# Nanobody substitutions against tubulin-specific chaperone A

The target is tubulin-specific chaperone A from Tremellomycetes.

Target sequence, possibly a single domain of the protein: MPDETSQTLRQLKIKTGVVKRLHKEESSYIQEVEDQQKVVEKLKADGADGADIRAAERVLKDSEMMVPRTRRSLEEAFQALEDLVNALGSDESIAGTQEFREAFSQLQQVEVDWKTDGN

Starting nanobody, numbered sequentially along the chain: QVQLVESGGGLVQPGGSLRLSCAASGFGFGYHNMNWVRQPPGKGLEWVSGISGVDGSTTYADSVEGRFTIIRDNDKKMVYLQMTSLKTEDTAVYYCARERLFSRRTGERVLDVEGQGTQVTVSS

Computed backbone of the complex, before any changes:
């Protein structure tokens, strides 16, 4: 049966992976929005049919909705990992592990990005 | 078990200097921002200075900037406060404080004051 330390390291690893995945997904949706904005702009500049412009705008709107949904999920995952890391910072044996180091690094990376977004 | 042990306080004349020490144990010292706070006679706690665990950057309260220097030694798990040009207003019990690892979105420091403190008295 897994011991308490092994379960703790597993939780650190799982929660770090969730934050990392959602952080990357948010970046991907933001890029999709930017790419689709260019598609809409080009169609307008080229004088495309109005139906084609409206279809491209619906795709843009769908992508735009995913950004705040993904950010909300990322914030929840961040909070869960942050709570765990804060609780474990007083445990010298856990704080010395690679799993703890990776969790700390992932939280820092997200925080840096959020600071540049204007928080 | 988390421990923060302050030392180096004493009686000093205005204009004098002191160096405070804080010995830390029982936690992942290098991850934590560390701070000095003080409690003047009859008053509440007042933040003095902080030093980042990540990059070593320092911050100071306006009242001490230019006179105090915070220093950390991660190998020895020590924090120091080098105080110069001391004033009677600097009289207080000084505490070393461990900062919470992350304080997402509040921007405010969440500080754990764990030790007994060290008395600094600046008097003629």
């Amino acid at each position: 049966m897994p011991d308490e330390t092994s379960q703790t390291l597993r939780q650190l690893k799982i929660k770090t992976g969730v934050v990392k995945r959602l952080h990357k997904e948010e970046s991907s949706y933001i890029q999709e929005v930017e790419d689709q904005q260019k598609v809409v702009e080009k169609l307008k500049a080229d004088g495309a049919d109005g139906a084609d412009i409206r279809a491209a705008e619906r795709v843009l709107k769908d992508s735009e909705m995913m950004v705040p949904r993904t950010r909300r999920s990322l914030e929840e995952a961040f909070q869960a990992l942050e709570d765990l890391v804060n609780a474990l910072g007083s445990d010298e044996s856990i704080a010395g592990t690679q799993e703890f180091r990776e969790a700390f690094s992932q939280l820092q990376q997200v925080e840096v990005d959020w600071k540049t977004d204007g928080n | 078990q988390v421990q923060l042990v302050e030392s180096g306080g004493g009686l000093v004349q205005p204009g004098g200097s002191l160096r405070l020490s804080c010995a830390a144990s029982g936690f992942g010292f290098g991850y934590h921002n560390m701070n000095w706070v003080r409690q003047p006679p009859g008053k509440g706690l007042e933040w003095v200075s902080g030093i980042s665990g990540v990059d070593g950057s320092t911050t100071y309260a306006d009242s001490v900037e230019g006179r105090f220097t915070i220093i950390r030694d991660n190998d020895k798990k020590m924090v120091y406060l080098q105080m110069t040009s001391l004033k009677t207003e600097d009289t207080a019990v000084y505490y070393c404080a461990r900062e919470r690892l992350f304080s997402r979105r509040t921007g405010e420091r969440v500080l754990d004051v764990e030790g007994q403190g060290t008395q600094v008295t600046v008097s003629s």

Every structure and binding outcome here is a computational prediction, and none comes from an experiment.

1. What does H to F at position 32, in the binder's CDR1 loop, do? The substitution is predicted to stabilize the complex greatly. The starting nanobody cannot be placed reliably on the target, whereas this variant settles with its F32 against target G89. Glycine has no side chain, so it leaves a flat patch of helix exposed, and a nonpolar ring plausibly covers that patch better than the more polar histidine. This variant becomes the parent sequence.

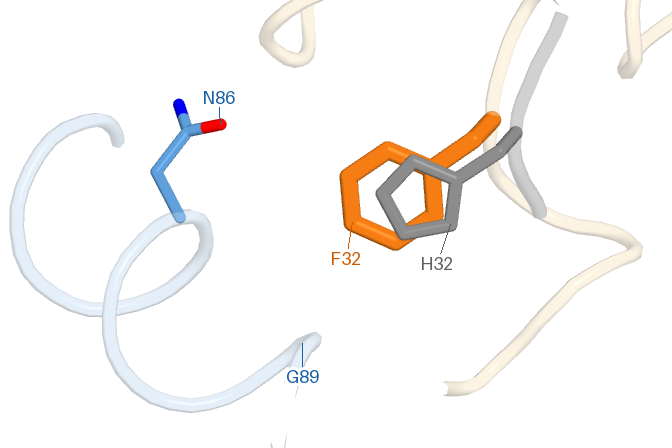
H to F at position 32 beside target N86 and G89, with the old side chain in gray, the new one in orange and target residues in blue. These views use one predicted model apiece and draw its polar contacts as dashes; the text goes by what most predictions agree on, which may be fewer bonds.

2. What happens with G to E at position 30 in CDR1, plus F to G at position 102 and T to R at position 106 in CDR3? Together they are predicted to destabilize the complex strongly. In the parent sequence, F102 lies against target E82, F104, L107, Q108 and E111, while glycine only grazes E82. Binder position 30 makes no lasting contact either way. The new R106 forms a salt bridge with target E82, binder R105 trades a hydrogen bond to target Q79 for a salt bridge with E111, and binder Y31 and L101 gain some packing. Losing the ring may outweigh these gains, although this variant cannot separate the three substitutions.

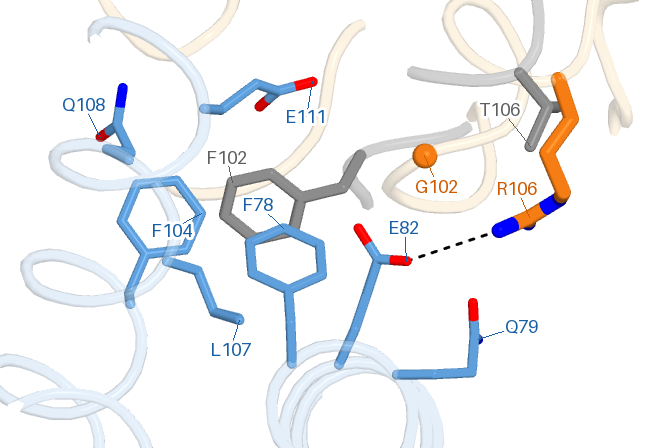
F to G at position 102 and T to R at position 106, with target F78, Q79, E82, F104, L107, Q108 and E111.

3. How does F to L at position 32 fare? A large destabilization of the complex is predicted. Binder F32 rests on target G89, but with leucine the nanobody has no dependable placement. Both side chains are hydrophobic, which suggests that the size or flat face of the ring matters too. The parent sequence keeps F32.

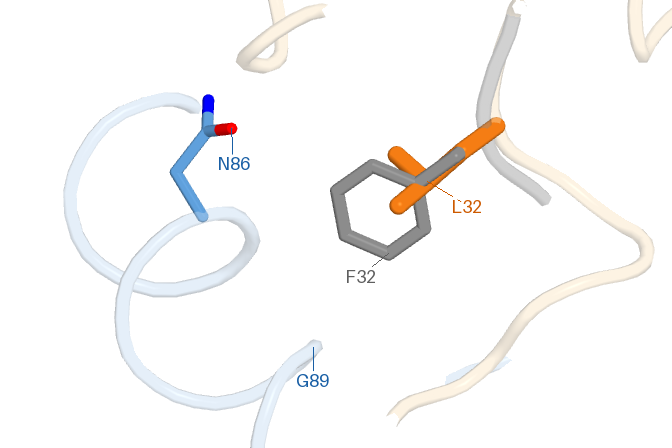
F to L at position 32, with the variant laid onto the parent sequence's pose beside target N86 and G89.

4. What does F to G at position 102 do on its own? It is predicted to destabilize the complex by a wide margin. The ring's contacts with target E82, F104, L107, Q108 and E111 shrink to a faint touch on E82, and the nanobody shifts. Binder L101 now reaches target E82, and binder R105 again exchanges target Q79 for a salt bridge with E111. In this background the phenylalanine matters, probably because it covers nonpolar surface that glycine leaves bare. Glycine may also loosen the loop.

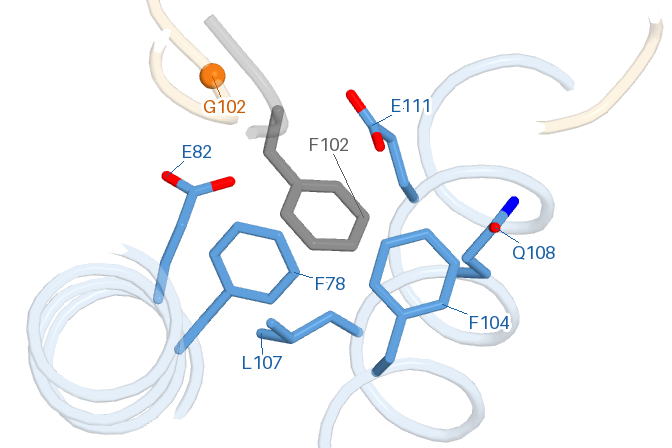
F to G at position 102, with target F78, E82, F104, L107, Q108 and E111.

5. What if F to G at position 102 comes with N to S at position 33 and L to I at position 101? This combination is predicted to stabilize the complex, and it becomes the parent sequence. Binder position 33, at the end of CDR1, has no consistent target contact before or after. Binder I101 keeps leucine's backbone hydrogen bond to target N86 and its packing against N86 and F104, though not V85. Binder G102 only brushes target E82, while binder R105 gives up target Q79 to lie along E111 and form a salt bridge with it. That bridge also appears in variant 4, so the contacts do not readily explain the gain. One or both added substitutions more than offset the missing ring, perhaps by changing how the loops sit.

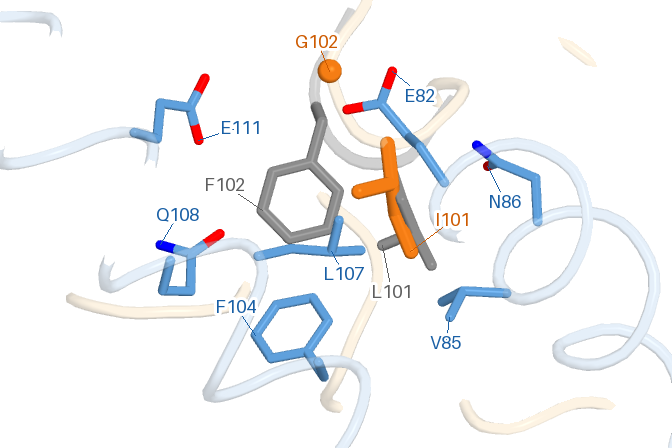
L to I at position 101 and F to G at position 102, with target E82, V85, N86, F104, L107, Q108 and E111.

6. What comes of S to N at position 52 in CDR2, with I to F at position 101 and G to I at position 102? The set is predicted to destabilize the complex severely. In the parent sequence, S52 has no regular partner, I101 sits against target N86 and F104, and G102 skims target E82. The variant has no convincing binding geometry. Two larger neighbours could crowd CDR3 against the target's helices, but no single substitution can be blamed.

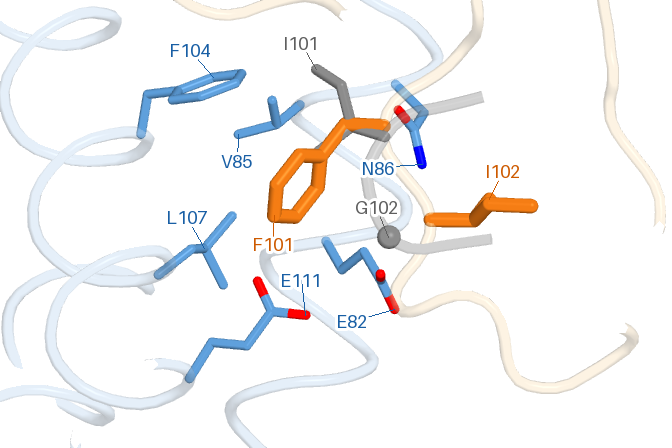
I to F at position 101 and G to I at position 102, with target E82, V85, N86, F104, L107 and E111.

7. How does the complex respond to F to N at position 32? It is predicted to be much less stable. The contact between binder F32 and target G89 gives way to an uncertain placement of the whole nanobody. Asparagine is smaller and polar, and its amide probably makes a poor cover for a patch that offers no side chain to hydrogen bond with.

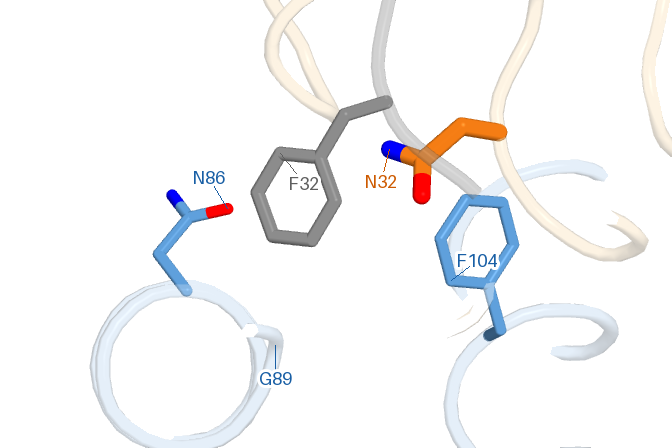
F to N at position 32, with target N86, G89 and F104.

8. What about F to T at position 32? This too is predicted to destabilize the complex sharply. Without the binder's ring on target G89, no reliable arrangement emerges. Threonine is short and branched, with little flat surface to offer. Histidine, leucine, asparagine and threonine all fall well short of phenylalanine, pointing to a preference for a side chain that is both aromatic and nonpolar.

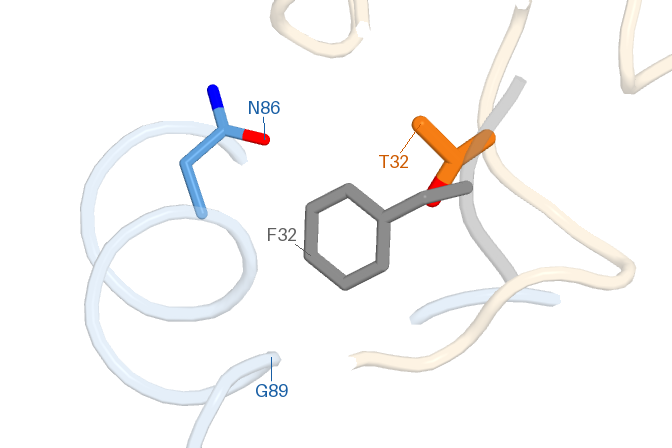
F to T at position 32, with target N86 and G89.

9. What is the effect of Y to H at position 31, R to K at position 98 and R to H at position 100? The prediction is a heavily destabilized complex. In the parent sequence, Y31 in CDR1 nestles against target F100, R101 and F104. At the start of the binder's CDR3, R98 hydrogen bonds to target S90, and R100 pairs with target D83 while leaning on N86. The variant cannot be positioned with confidence. Histidine offers less surface than tyrosine and, being mostly neutral, replaces arginine poorly in a salt bridge, while lysine keeps the charge but has less reach. Any of these could contribute.

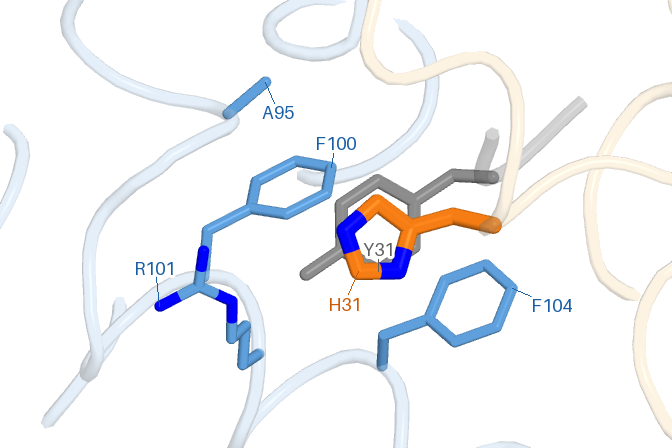
Y to H at position 31, with target A95, F100, R101 and F104.

10. Where does R to P at position 100 lead? It is predicted to destabilize the complex, though less drastically than variant 9. The binder loses its salt bridge with target D83, and proline scarcely reaches N86. Neighbouring binder I101 also loses its packing against target N86. The cost may come from the missing charge, from proline's constraint on the backbone, or from both.

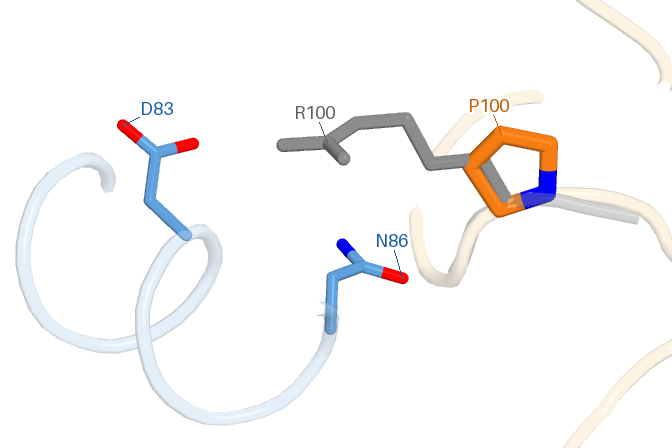
R to P at position 100, with target D83 and N86.

11. How do F to W at position 27, Y to K at position 31 and V to L at position 54 work together? They are predicted to destabilize the complex greatly. In the parent sequence, F27 meets target S90, Y31 covers target F100, R101 and F104, and V54 in CDR2 also touches target F104. The variant finds no well-defined position. Lysine would bring a positive charge near target R101, and the two larger side chains may fit poorly, but their effects cannot be told apart.

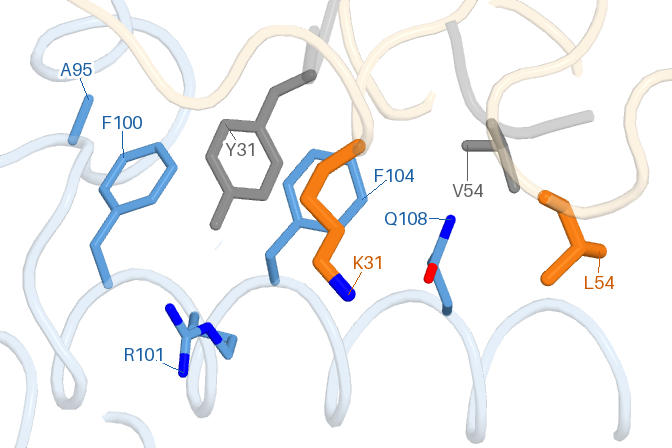
Y to K at position 31 and V to L at position 54, with target A95, F100, R101, F104 and Q108.

12. What does G to R at position 26, at the start of CDR1, do? The predicted stability of the complex is essentially unchanged. Like glycine, arginine makes only glancing contact with target S90 and E92, and no salt bridge forms despite the nearby acid. Binder V2 loses its contact with target S90 at no evident net cost. The long side chain may simply remain in solvent. The parent sequence keeps G26.

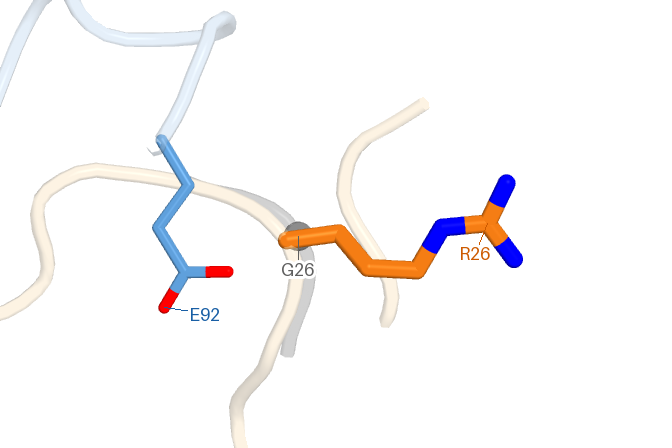
G to R at position 26, with target E92.

13. What follows from F to N at position 27? The substitution is predicted to destabilize the complex markedly. Binder F27 presses against target S90, and with asparagine the nanobody's placement becomes unreliable. The ring may both cover the target surface and support the shape of CDR1, roles that a small polar side chain would struggle to fill.

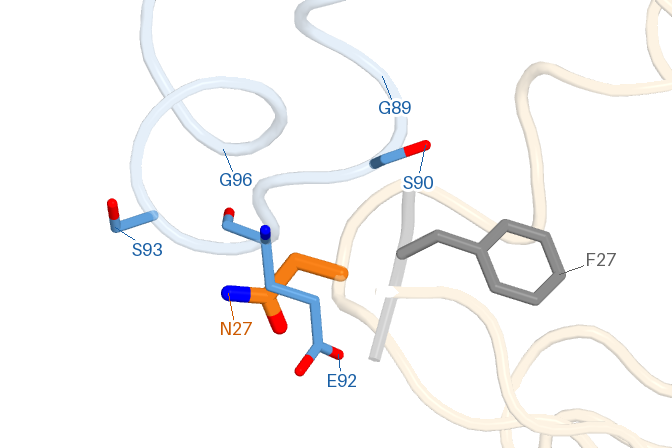
F to N at position 27, with the variant laid onto the parent sequence's pose beside target G89, S90, E92, S93 and G96.

14. How does G to L at position 26 turn out? A far less stable complex is predicted. Binder G26 hardly meets target S90 and E92, yet the leucine variant has no trustworthy placement, so the contacts do not explain the result. Since arginine is tolerated, neither added size nor loss of glycine is a sufficient reason. A branched hydrophobic group may be a poor match for this polar edge.

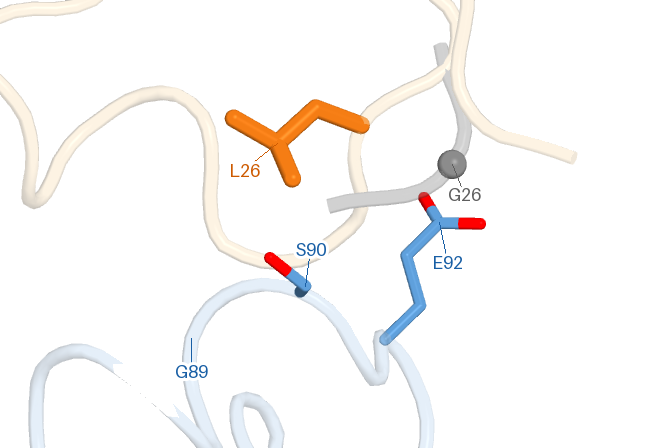
G to L at position 26, with the variant laid onto the parent sequence's pose beside target G89, S90 and E92.

15. What happens with G to Y at position 26, R to L at position 98 and R to S at position 105? These substitutions are predicted to destabilize the complex strongly, leaving no clear binding arrangement. Leucine cannot reproduce the side-chain hydrogen bonding of binder R98, which engages target S90. Serine lacks the charge and length with which binder R105 bridges target E82 and E111 and lies against F78. Tyrosine adds a bulky ring where glycine just skirts target S90 and E92. Each is a plausible cost, but none is isolated here.

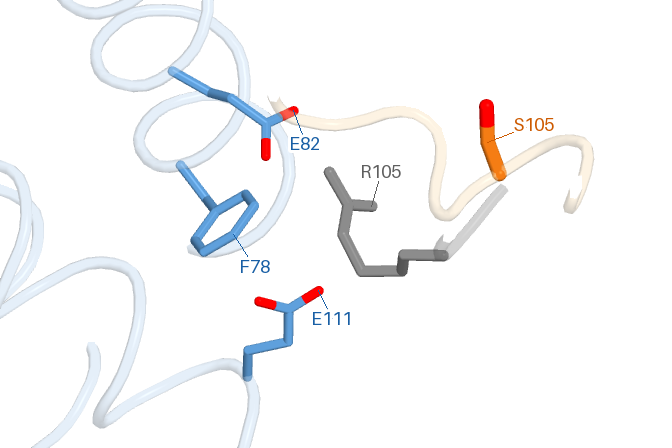
R to S at position 105, with the variant laid onto the parent sequence's pose beside target F78, E82 and E111.

The best design overall is variant 5, which carries H to F at position 32, N to S at position 33, L to I at position 101 and F to G at position 102. It is predicted to form a far more stable complex than the starting nanobody, with moderate confidence in the modelled interface.

Final sequence: QVQLVESGGGLVQPGGSLRLSCAASGFGFGYFSMNWVRQPPGKGLEWVSGISGVDGSTTYADSVEGRFTIIRDNDKKMVYLQMTSLKTEDTAVYYCARERIGSRRTGERVLDVEGQGTQVTVSS

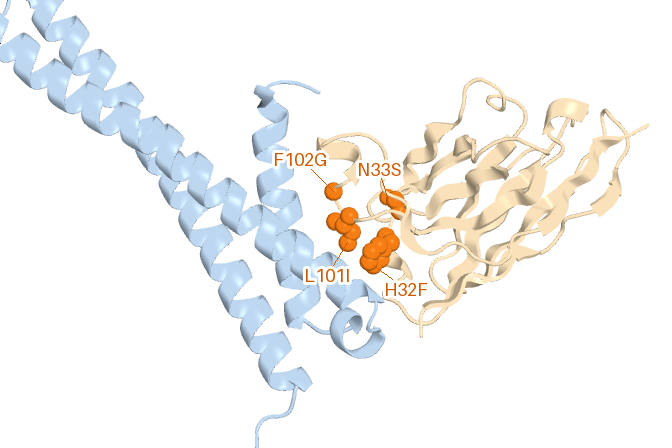
The whole final complex, with the target in pale blue, the binder in pale orange and side chains that differ from the start as orange spheres.

For this helical surface, the predictions favor aromatic side chains in the binder's CDR1. The clearest case is F32 over target G89, followed by F27 against target S90. Binder Y31, V54 and I101 supply nonpolar packing around target F104, although their individual contributions are untested. Backbone hydrogen bonds link binder G28 to target G89 and binder I101 to target N86.

Around that packing, the predictions favor long, positively charged side chains. Binder R100 pairs with target D83, R105 with target E82 and E111, and K77 with target E92, while R98 hydrogen bonds to target S90. Of these, only R100 is tested by a single substitution.

The predictions argue against leucine or polar residues at binder position 32, asparagine at 27, leucine at 26 and proline at 100. They favor phenylalanine over glycine at position 102 when that is the only difference, and glycine comes out ahead only alongside S33 and I101, so those three residues are best carried as a set.